Designing a minibinder against Cas2

The target was the CRISPR-associated endoribonuclease Cas2 from Syntrophoarchaeum, shown here as a sequence that may be a single domain of the protein. Its binding site ran across a group of strands bearing both nonpolar and charged side chains, and extended onto neighboring helices, loops and a proline-rich stretch near the C-terminus.

Target sequence: MKNDRLIFVAYDIKDDKIRTKVSRRLVYYGLVRVQFSLFRGYIPTKDKTILEEELRELVDESKDKIHIIELCKVCKDKIRTIGDVPPPTPQHLIV

The starting binder had 85 residues and met this surface with two helices.

Starting binder sequence: GELERLAARIVDHVGAIEALEYVERKLSEAIAEVAADGDNPDRDRRIRETEHLRAKFREIRESFEGSLAELRREYRELARRLAAQ

A model of the two together, with the target as the first chain:
């Protein structure tokens, strides 16, 4: 676990079925949902590589957006705090 | 129906934006802490690295904000059409 990478995954996927598949793969790799379309967690580098390839195969790169951001070890204490504390959840819909 | 699907996406985008704002605030706090450590020879490099990371989160948040504006326009237009039936 000391060498695991802290990542955030954000996605904006139009197709409901593909979006569900993406979220299930993120859970499979042990990532924790922060919001509906935002996950975070620690992942071994090898698994991160596999996940990236799986997501590329699932999405339509012309329509969908997936962002994977890796936090470095240099910011260890602050990075750990961000990863451990979930952001607030949204309120009801306002249009 | 489609209206409910748009509403769910709008709620999801609002939540994602709030979460990204939180992350950006925590990174700004980290920058301030590193800046205050005047004896650290790596201070400037750590600031630049953390600023770069914050900019990545800001870019994603701005992308979600653009998509949210589009979803709201789509929601209002569809709601108007359904109300006219």

Every target–binder structure here was a computer model, and every binding outcome was a prediction drawn from those models rather than a measurement. In each round, a script mutated the running best, and the variant was compared with that design. Mutations always refer to the binder.

Round 1. Arg45Lys left predicted affinity about the same. Neither side chain at this second-helix position made a lasting contact with the target, and the swap preserved the positive charge, so there was probably little to gain or lose. Contacts appeared elsewhere, including one between binder Ala19 and target Gln35, without a clear benefit. The starting design remained the running best.

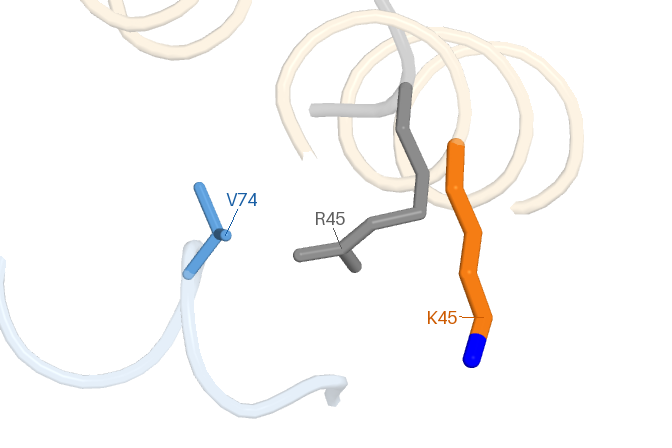
Arg45Lys is shown with target Val74, with the old side chain in gray, the new one in orange and target residues in blue, as in all the close-ups. Only one of the repeated predictions is pictured each time, with dashes for its possible hydrogen bonds; the text counts only contacts that most of the models share.

Round 2. Val23Leu was expected to enhance affinity. In the first helix, valine rested against target Phe8 and Ile82, and leucine kept the same partners. Leucine is just as nonpolar but reaches farther from the backbone, so it may have filled the space between these hydrophobic side chains more snugly. This variant became the running best.

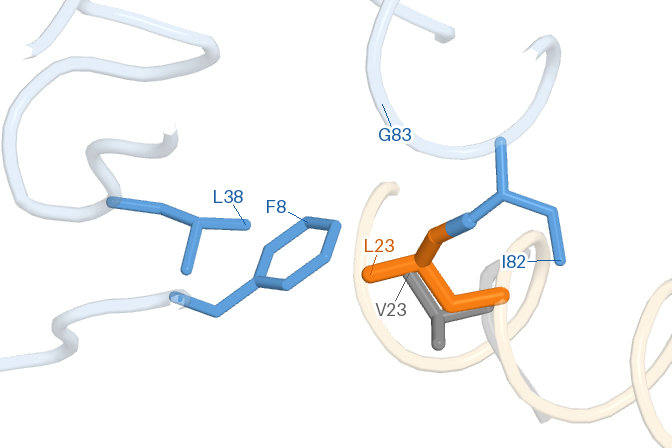
Val23Leu is shown with target Phe8, Leu38, Ile82 and Gly83.

Round 3. With Arg72Phe, predicted affinity fell. The second-helix arginine had lain against target Ile94 and hydrogen-bonded to its backbone, whereas phenylalanine made no persistent target contact. A rigid ring with no hydrogen-bond donor was apparently a poor substitute for a long, flexible side chain beside the target's tail. Arg72 was retained.

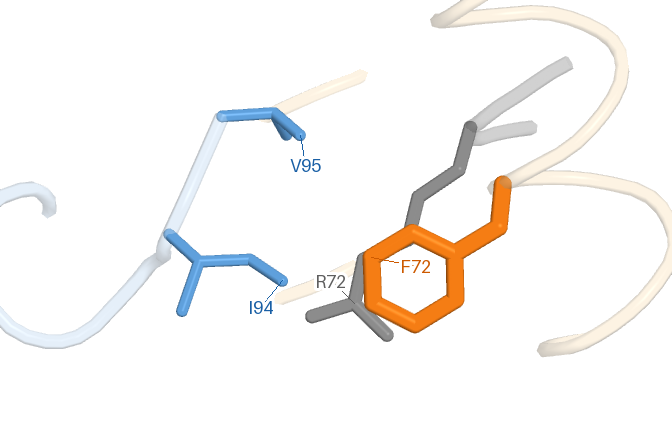
Arg72Phe is shown with target Ile94 and Val95.

Round 4. His13Gln was predicted to diminish binding. Histidine in the first helix had formed a hydrogen bond with target Asp12, which glutamine only grazed. Glutamine can also donate hydrogen bonds, so the histidine ring probably offered better geometry for this carboxylate. New contacts elsewhere, such as binder Phe64 with target Tyr11, did not compensate, and His13 stayed.

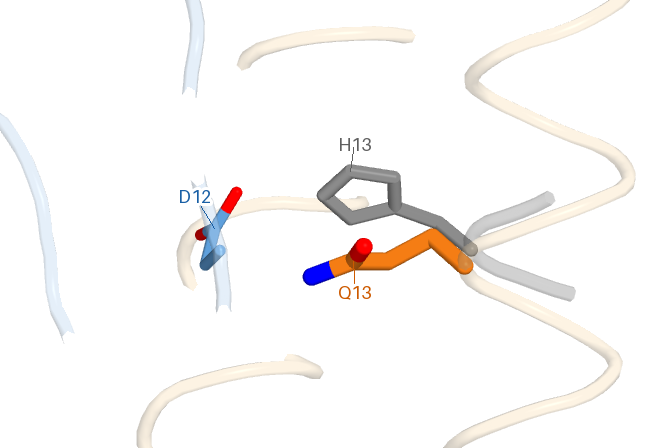
His13Gln is shown with target Asp12.

Round 5. Ile60Gln came out far behind in the prediction. The second-helix isoleucine had sat against target His67 and Ile69. The variant could not be placed reliably on the target, leaving no new contacts to interpret. One plausible explanation is that a polar amide was costly to bury where a hydrocarbon side chain had been. The mutation was discarded.

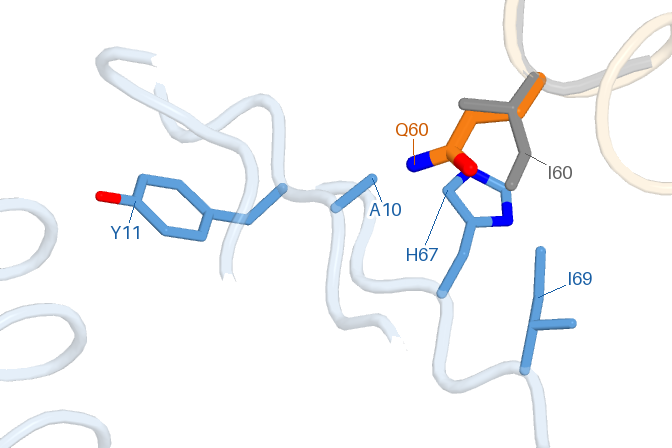
Ile60Gln is shown, with the variant laid onto the earlier design's pose, beside target Ala10, Tyr11, His67 and Ile69.

Round 6. Under Phe64Val+Arg72Tyr, predicted affinity decreased sharply. In the second helix, Phe64 had covered target Ala10, and Arg72 had engaged target Ile94. The variant's binding mode was too uncertain to read. Valine offers much less nonpolar surface than phenylalanine, and a ring at position 72 had already fared poorly, so either mutation could have contributed. Neither was kept.

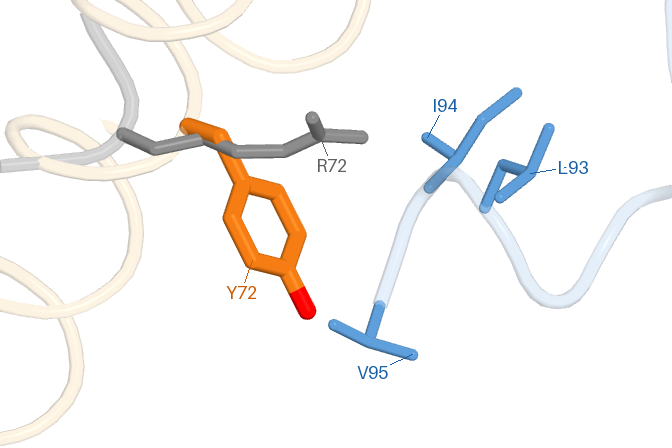
Arg72Tyr is shown with target Leu93, Ile94 and Val95.

Round 7. Tyr22Gln+Phe57Trp was expected to reduce affinity. In the first helix, glutamine gave up the tyrosine's contact with target Ile82. In the second, tryptophan kept the phenylalanine's partners, target Phe8 and Ile69, while binder Tyr75 lost touch with target Val95. The missing ring at 22 or the extra bulk at 57 might have been responsible, but the pairing could not distinguish them. Both were dropped.

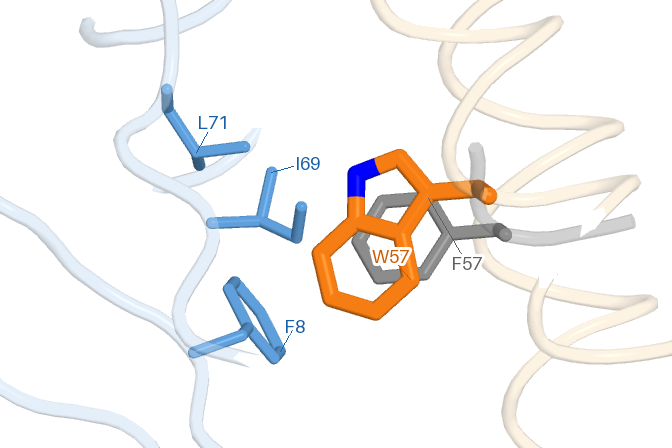
Phe57Trp is shown with target Phe8, Ile69 and Leu71.

Round 8. Predicted affinity fell steeply with Phe57Tyr. Phenylalanine had nestled against target Phe8 and Ile69, but the tyrosine variant yielded no trustworthy arrangement of the complex. The only chemical difference was a hydroxyl group, which suggested that this hydrophobic patch lacked either room or a hydrogen-bond partner for it. Phe57 remained.

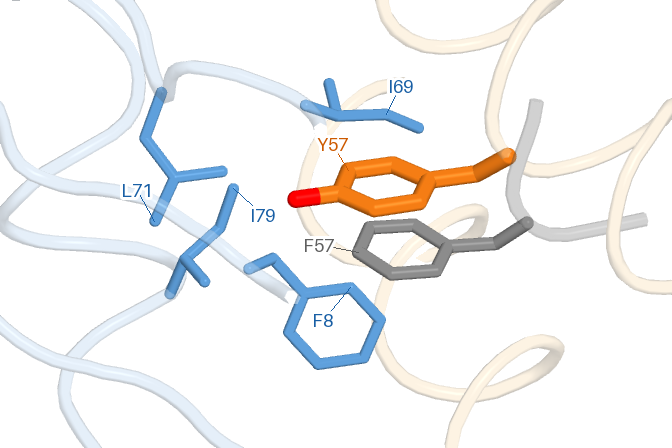
Phe57Tyr is shown with target Phe8, Ile69, Leu71 and Ile79.

Round 9. Ile60Val was predicted to boost binding. Valine kept the contact with target His67 but lost the one with Ile69. Elsewhere, binder Ile10 left target Leu93, and binder Arg72 lost its hydrogen bond to the target Ile94 backbone, so that bond was evidently dispensable. These losses did not explain the gain. Perhaps a smaller side chain that was still nonpolar, unlike the earlier glutamine, let the helix settle better. This variant became the running best.

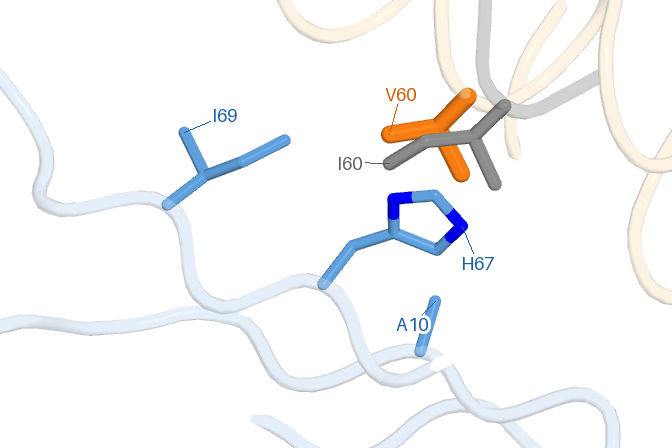
Ile60Val is shown with target Ala10, His67 and Ile69.

Round 10. Gly15Leu+Tyr22Thr made little difference to predicted affinity. Both positions lay in the first helix. Glycine had only skirted target Gln35 and Pro88, while leucine leaned on target Phe36. Threonine merely brushed target Ile82, where tyrosine had covered both Ile82 and Val85. Binder Ala16 and Leu20 also picked up target Leu38 and Phe8, respectively. Gains and losses may have canceled, and the running best was unchanged.

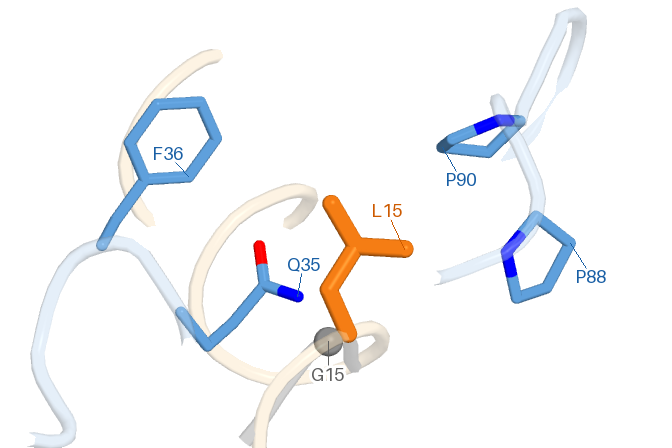
Gly15Leu is shown with target Gln35, Phe36, Pro88 and Pro90.

Round 11. Tyr22Phe+Leu23Val came out behind in the prediction. Phenylalanine did not maintain the tyrosine's contacts with target Ile82 and Val85. Valine only grazed target Phe8 and Ile79, whereas leucine had pressed against Phe8 and Ile82. Binder Lys26 and Arg46 also lost contact with target Ile82 and Val74, respectively. Reversing the favorable mutation of round 2 probably contributed, although the effect of Tyr22Phe was not isolated. The pair was set aside.

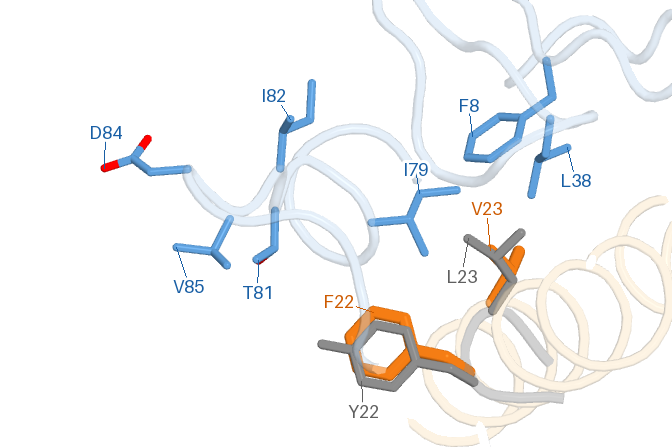
Leu23Val and Tyr22Phe are shown with target Phe8, Leu38, Ile79, Thr81, Ile82, Asp84 and Val85.

Round 12. Predicted affinity decreased with Leu53Glu. The second-helix leucine had rested on target Leu71 and Cys75, and glutamate kept both while adding Cys72. Contact alone was therefore a poor guide. The likely cost was placing a negative charge against uncharged side chains, with no salt bridge to offset its loss of surrounding water. The mutation was not carried forward.

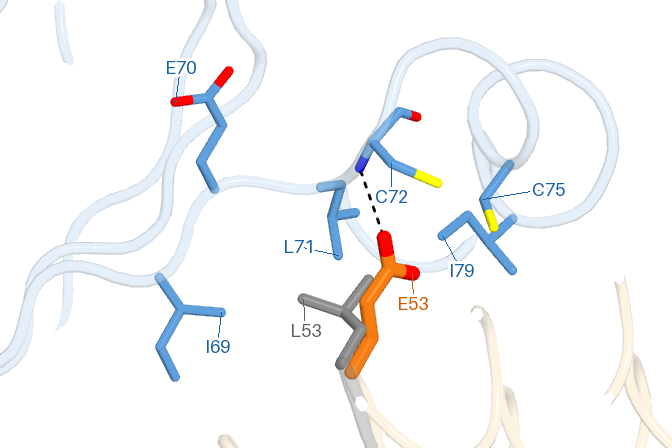
Leu53Glu is shown with target Ile69, Glu70, Leu71, Cys72, Cys75 and Ile79.

Round 13. Phe57Ala was expected to reduce affinity greatly. The ring had spanned target Phe8, Ile69 and Leu71, while alanine scarcely reached Ile69 and probably left a cavity. New polar contacts, including a salt bridge from binder Arg5 to target Asp16, did not rescue the design. Taken with the tyrosine result, this suggested a need for both the size and the nonpolar character of Phe57, which was kept.

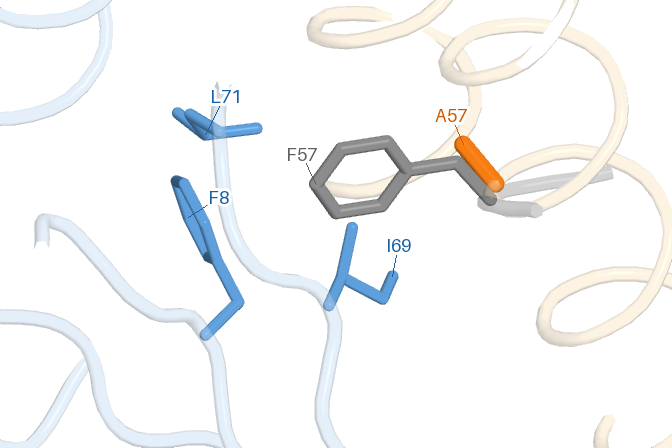
Phe57Ala is shown with target Phe8, Ile69 and Leu71.

Round 14. With Ile10Arg+Glu18Ile, predicted affinity held roughly level. At position 10 in the first helix, arginine reached target Val95, where isoleucine had no stable partner in the running best. At 18, glutamate had lightly touched target Pro87 and Pro88, and isoleucine extended this glancing contact to Pro90 and Leu93. Binder Tyr22 lost target Val85. These peripheral exchanges apparently added little overall, and neither mutation was adopted.

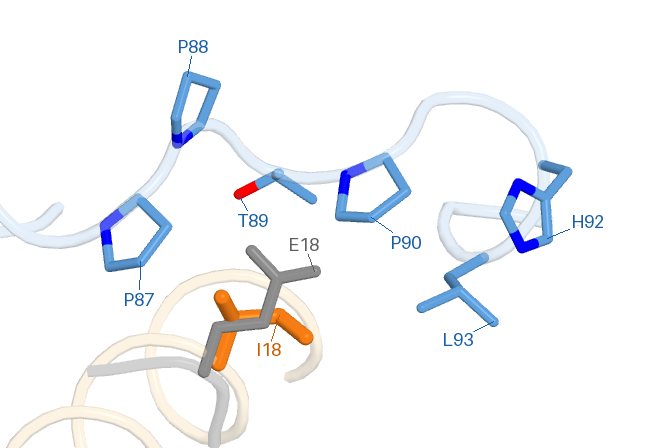
Glu18Ile is shown with target Pro87, Pro88, Thr89, Pro90, His92 and Leu93.

Round 15. Ile10Trp+Ala19Ile was predicted to diminish binding. Tryptophan, like the isoleucine before it, found no lasting partner. Also in the first helix, Ala19 had just skimmed target Gln35, Leu38 and Val85, whereas isoleucine lay firmly against Val34, Gln35 and Leu38. Binder Asp12 gained hydrogen bonds to target Gln35 as well. The contacts did not account for the decline, though crowding at 19 or an exposed ring at 10 was possible. Both mutations were dropped.

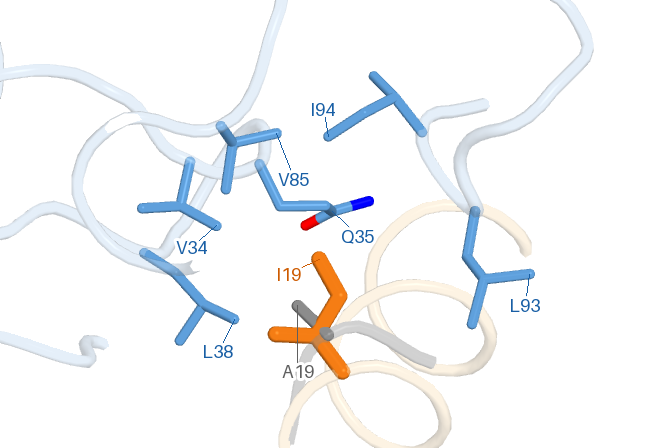
Ala19Ile is shown with target Val34, Gln35, Leu38, Val85, Leu93 and Ile94.

Round 16. Predicted affinity fell with Arg9Met. The first-helix arginine had formed a salt bridge with target Asp12 and lain along target Lys14, although it was near the positive charges of that lysine and target Arg19. Neutral methionine removed both attraction and repulsion, and only brushed target Ile13, Lys14 and Arg19. The salt bridge seemed to be worth more than the nearby like charges cost, and Arg9 stayed.

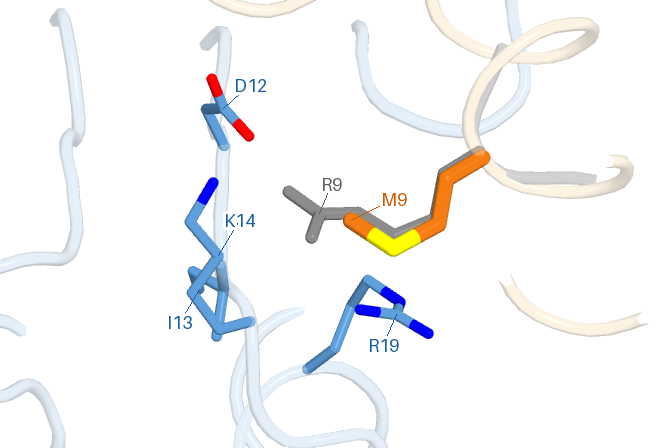
Arg9Met is shown with target Asp12, Ile13, Lys14 and Arg19.

Round 17. Ala30Leu+Leu53Asn came out ahead in the prediction. In the first helix, leucine kept the alanine's contact with target Lys78 and added Val74 and Cys75. In the second, asparagine stayed against target Leu71 and Cys75 and hydrogen-bonded to the backbone of Glu70 and Cys72, which binder Glu49 now also touched. Unlike the earlier glutamate, a neutral amide can both donate and accept hydrogen bonds without burying a charge. Either mutation, or both, could have supplied the gain, and the variant became the running best.

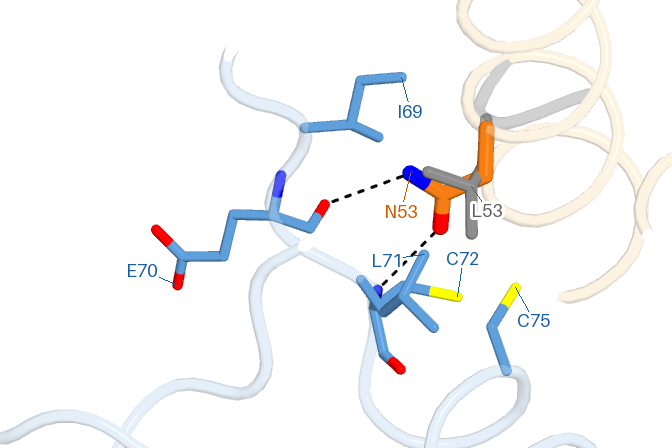
Leu53Asn is shown with target Ile69, Glu70, Leu71, Cys72 and Cys75.

The best design overall carried Val23Leu+Ala30Leu+Leu53Asn+Ile60Val. It came out far ahead of the starting binder in the prediction, and its interface was modeled with confidence.

Final binder sequence: GELERLAARIVDHVGAIEALEYLERKLSELIAEVAADGDNPDRDRRIRETEHNRAKFREVRESFEGSLAELRREYRELARRLAAQ

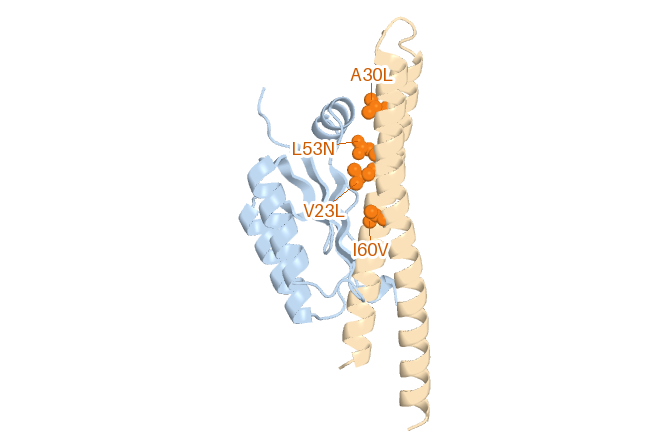
The whole final complex is shown with the target in pale blue, the binder in pale orange and the side chains that differ from the start as orange spheres.

Against this target, the predictions favored a closely fitted hydrophobic center. Binder position 57 did best with phenylalanine over target Phe8, Ile69 and Leu71, position 23 with leucine beside target Phe8, and position 60 with a small nonpolar valine against target His67. Binder Phe64 covered target Ala10 and Ser37, and Tyr22 met target Ile82, Val85 and Pro86, although neither was tested alone.

Around that center, the predictions favored well-matched polar groups. Target Asp12 was best served by arginine at binder position 9 and histidine at 13. Leucine at 30, against target Val74, Cys75 and Lys78, was favored together with asparagine at 53, which bonded to the neighboring target backbone. Binder Glu29 and Glu33 formed salt bridges with target Lys78 in both the starting and final models, but were never varied.

The predictions argued against adding a hydroxyl or removing the ring at binder position 57, and against glutamine at 60, glutamate at 53, phenylalanine at 72 and weakening the contacts with target Asp12. Extra contacts along the edges gave no dependable benefit. What the models favored was a side chain whose size and polarity matched the patch of target beneath it.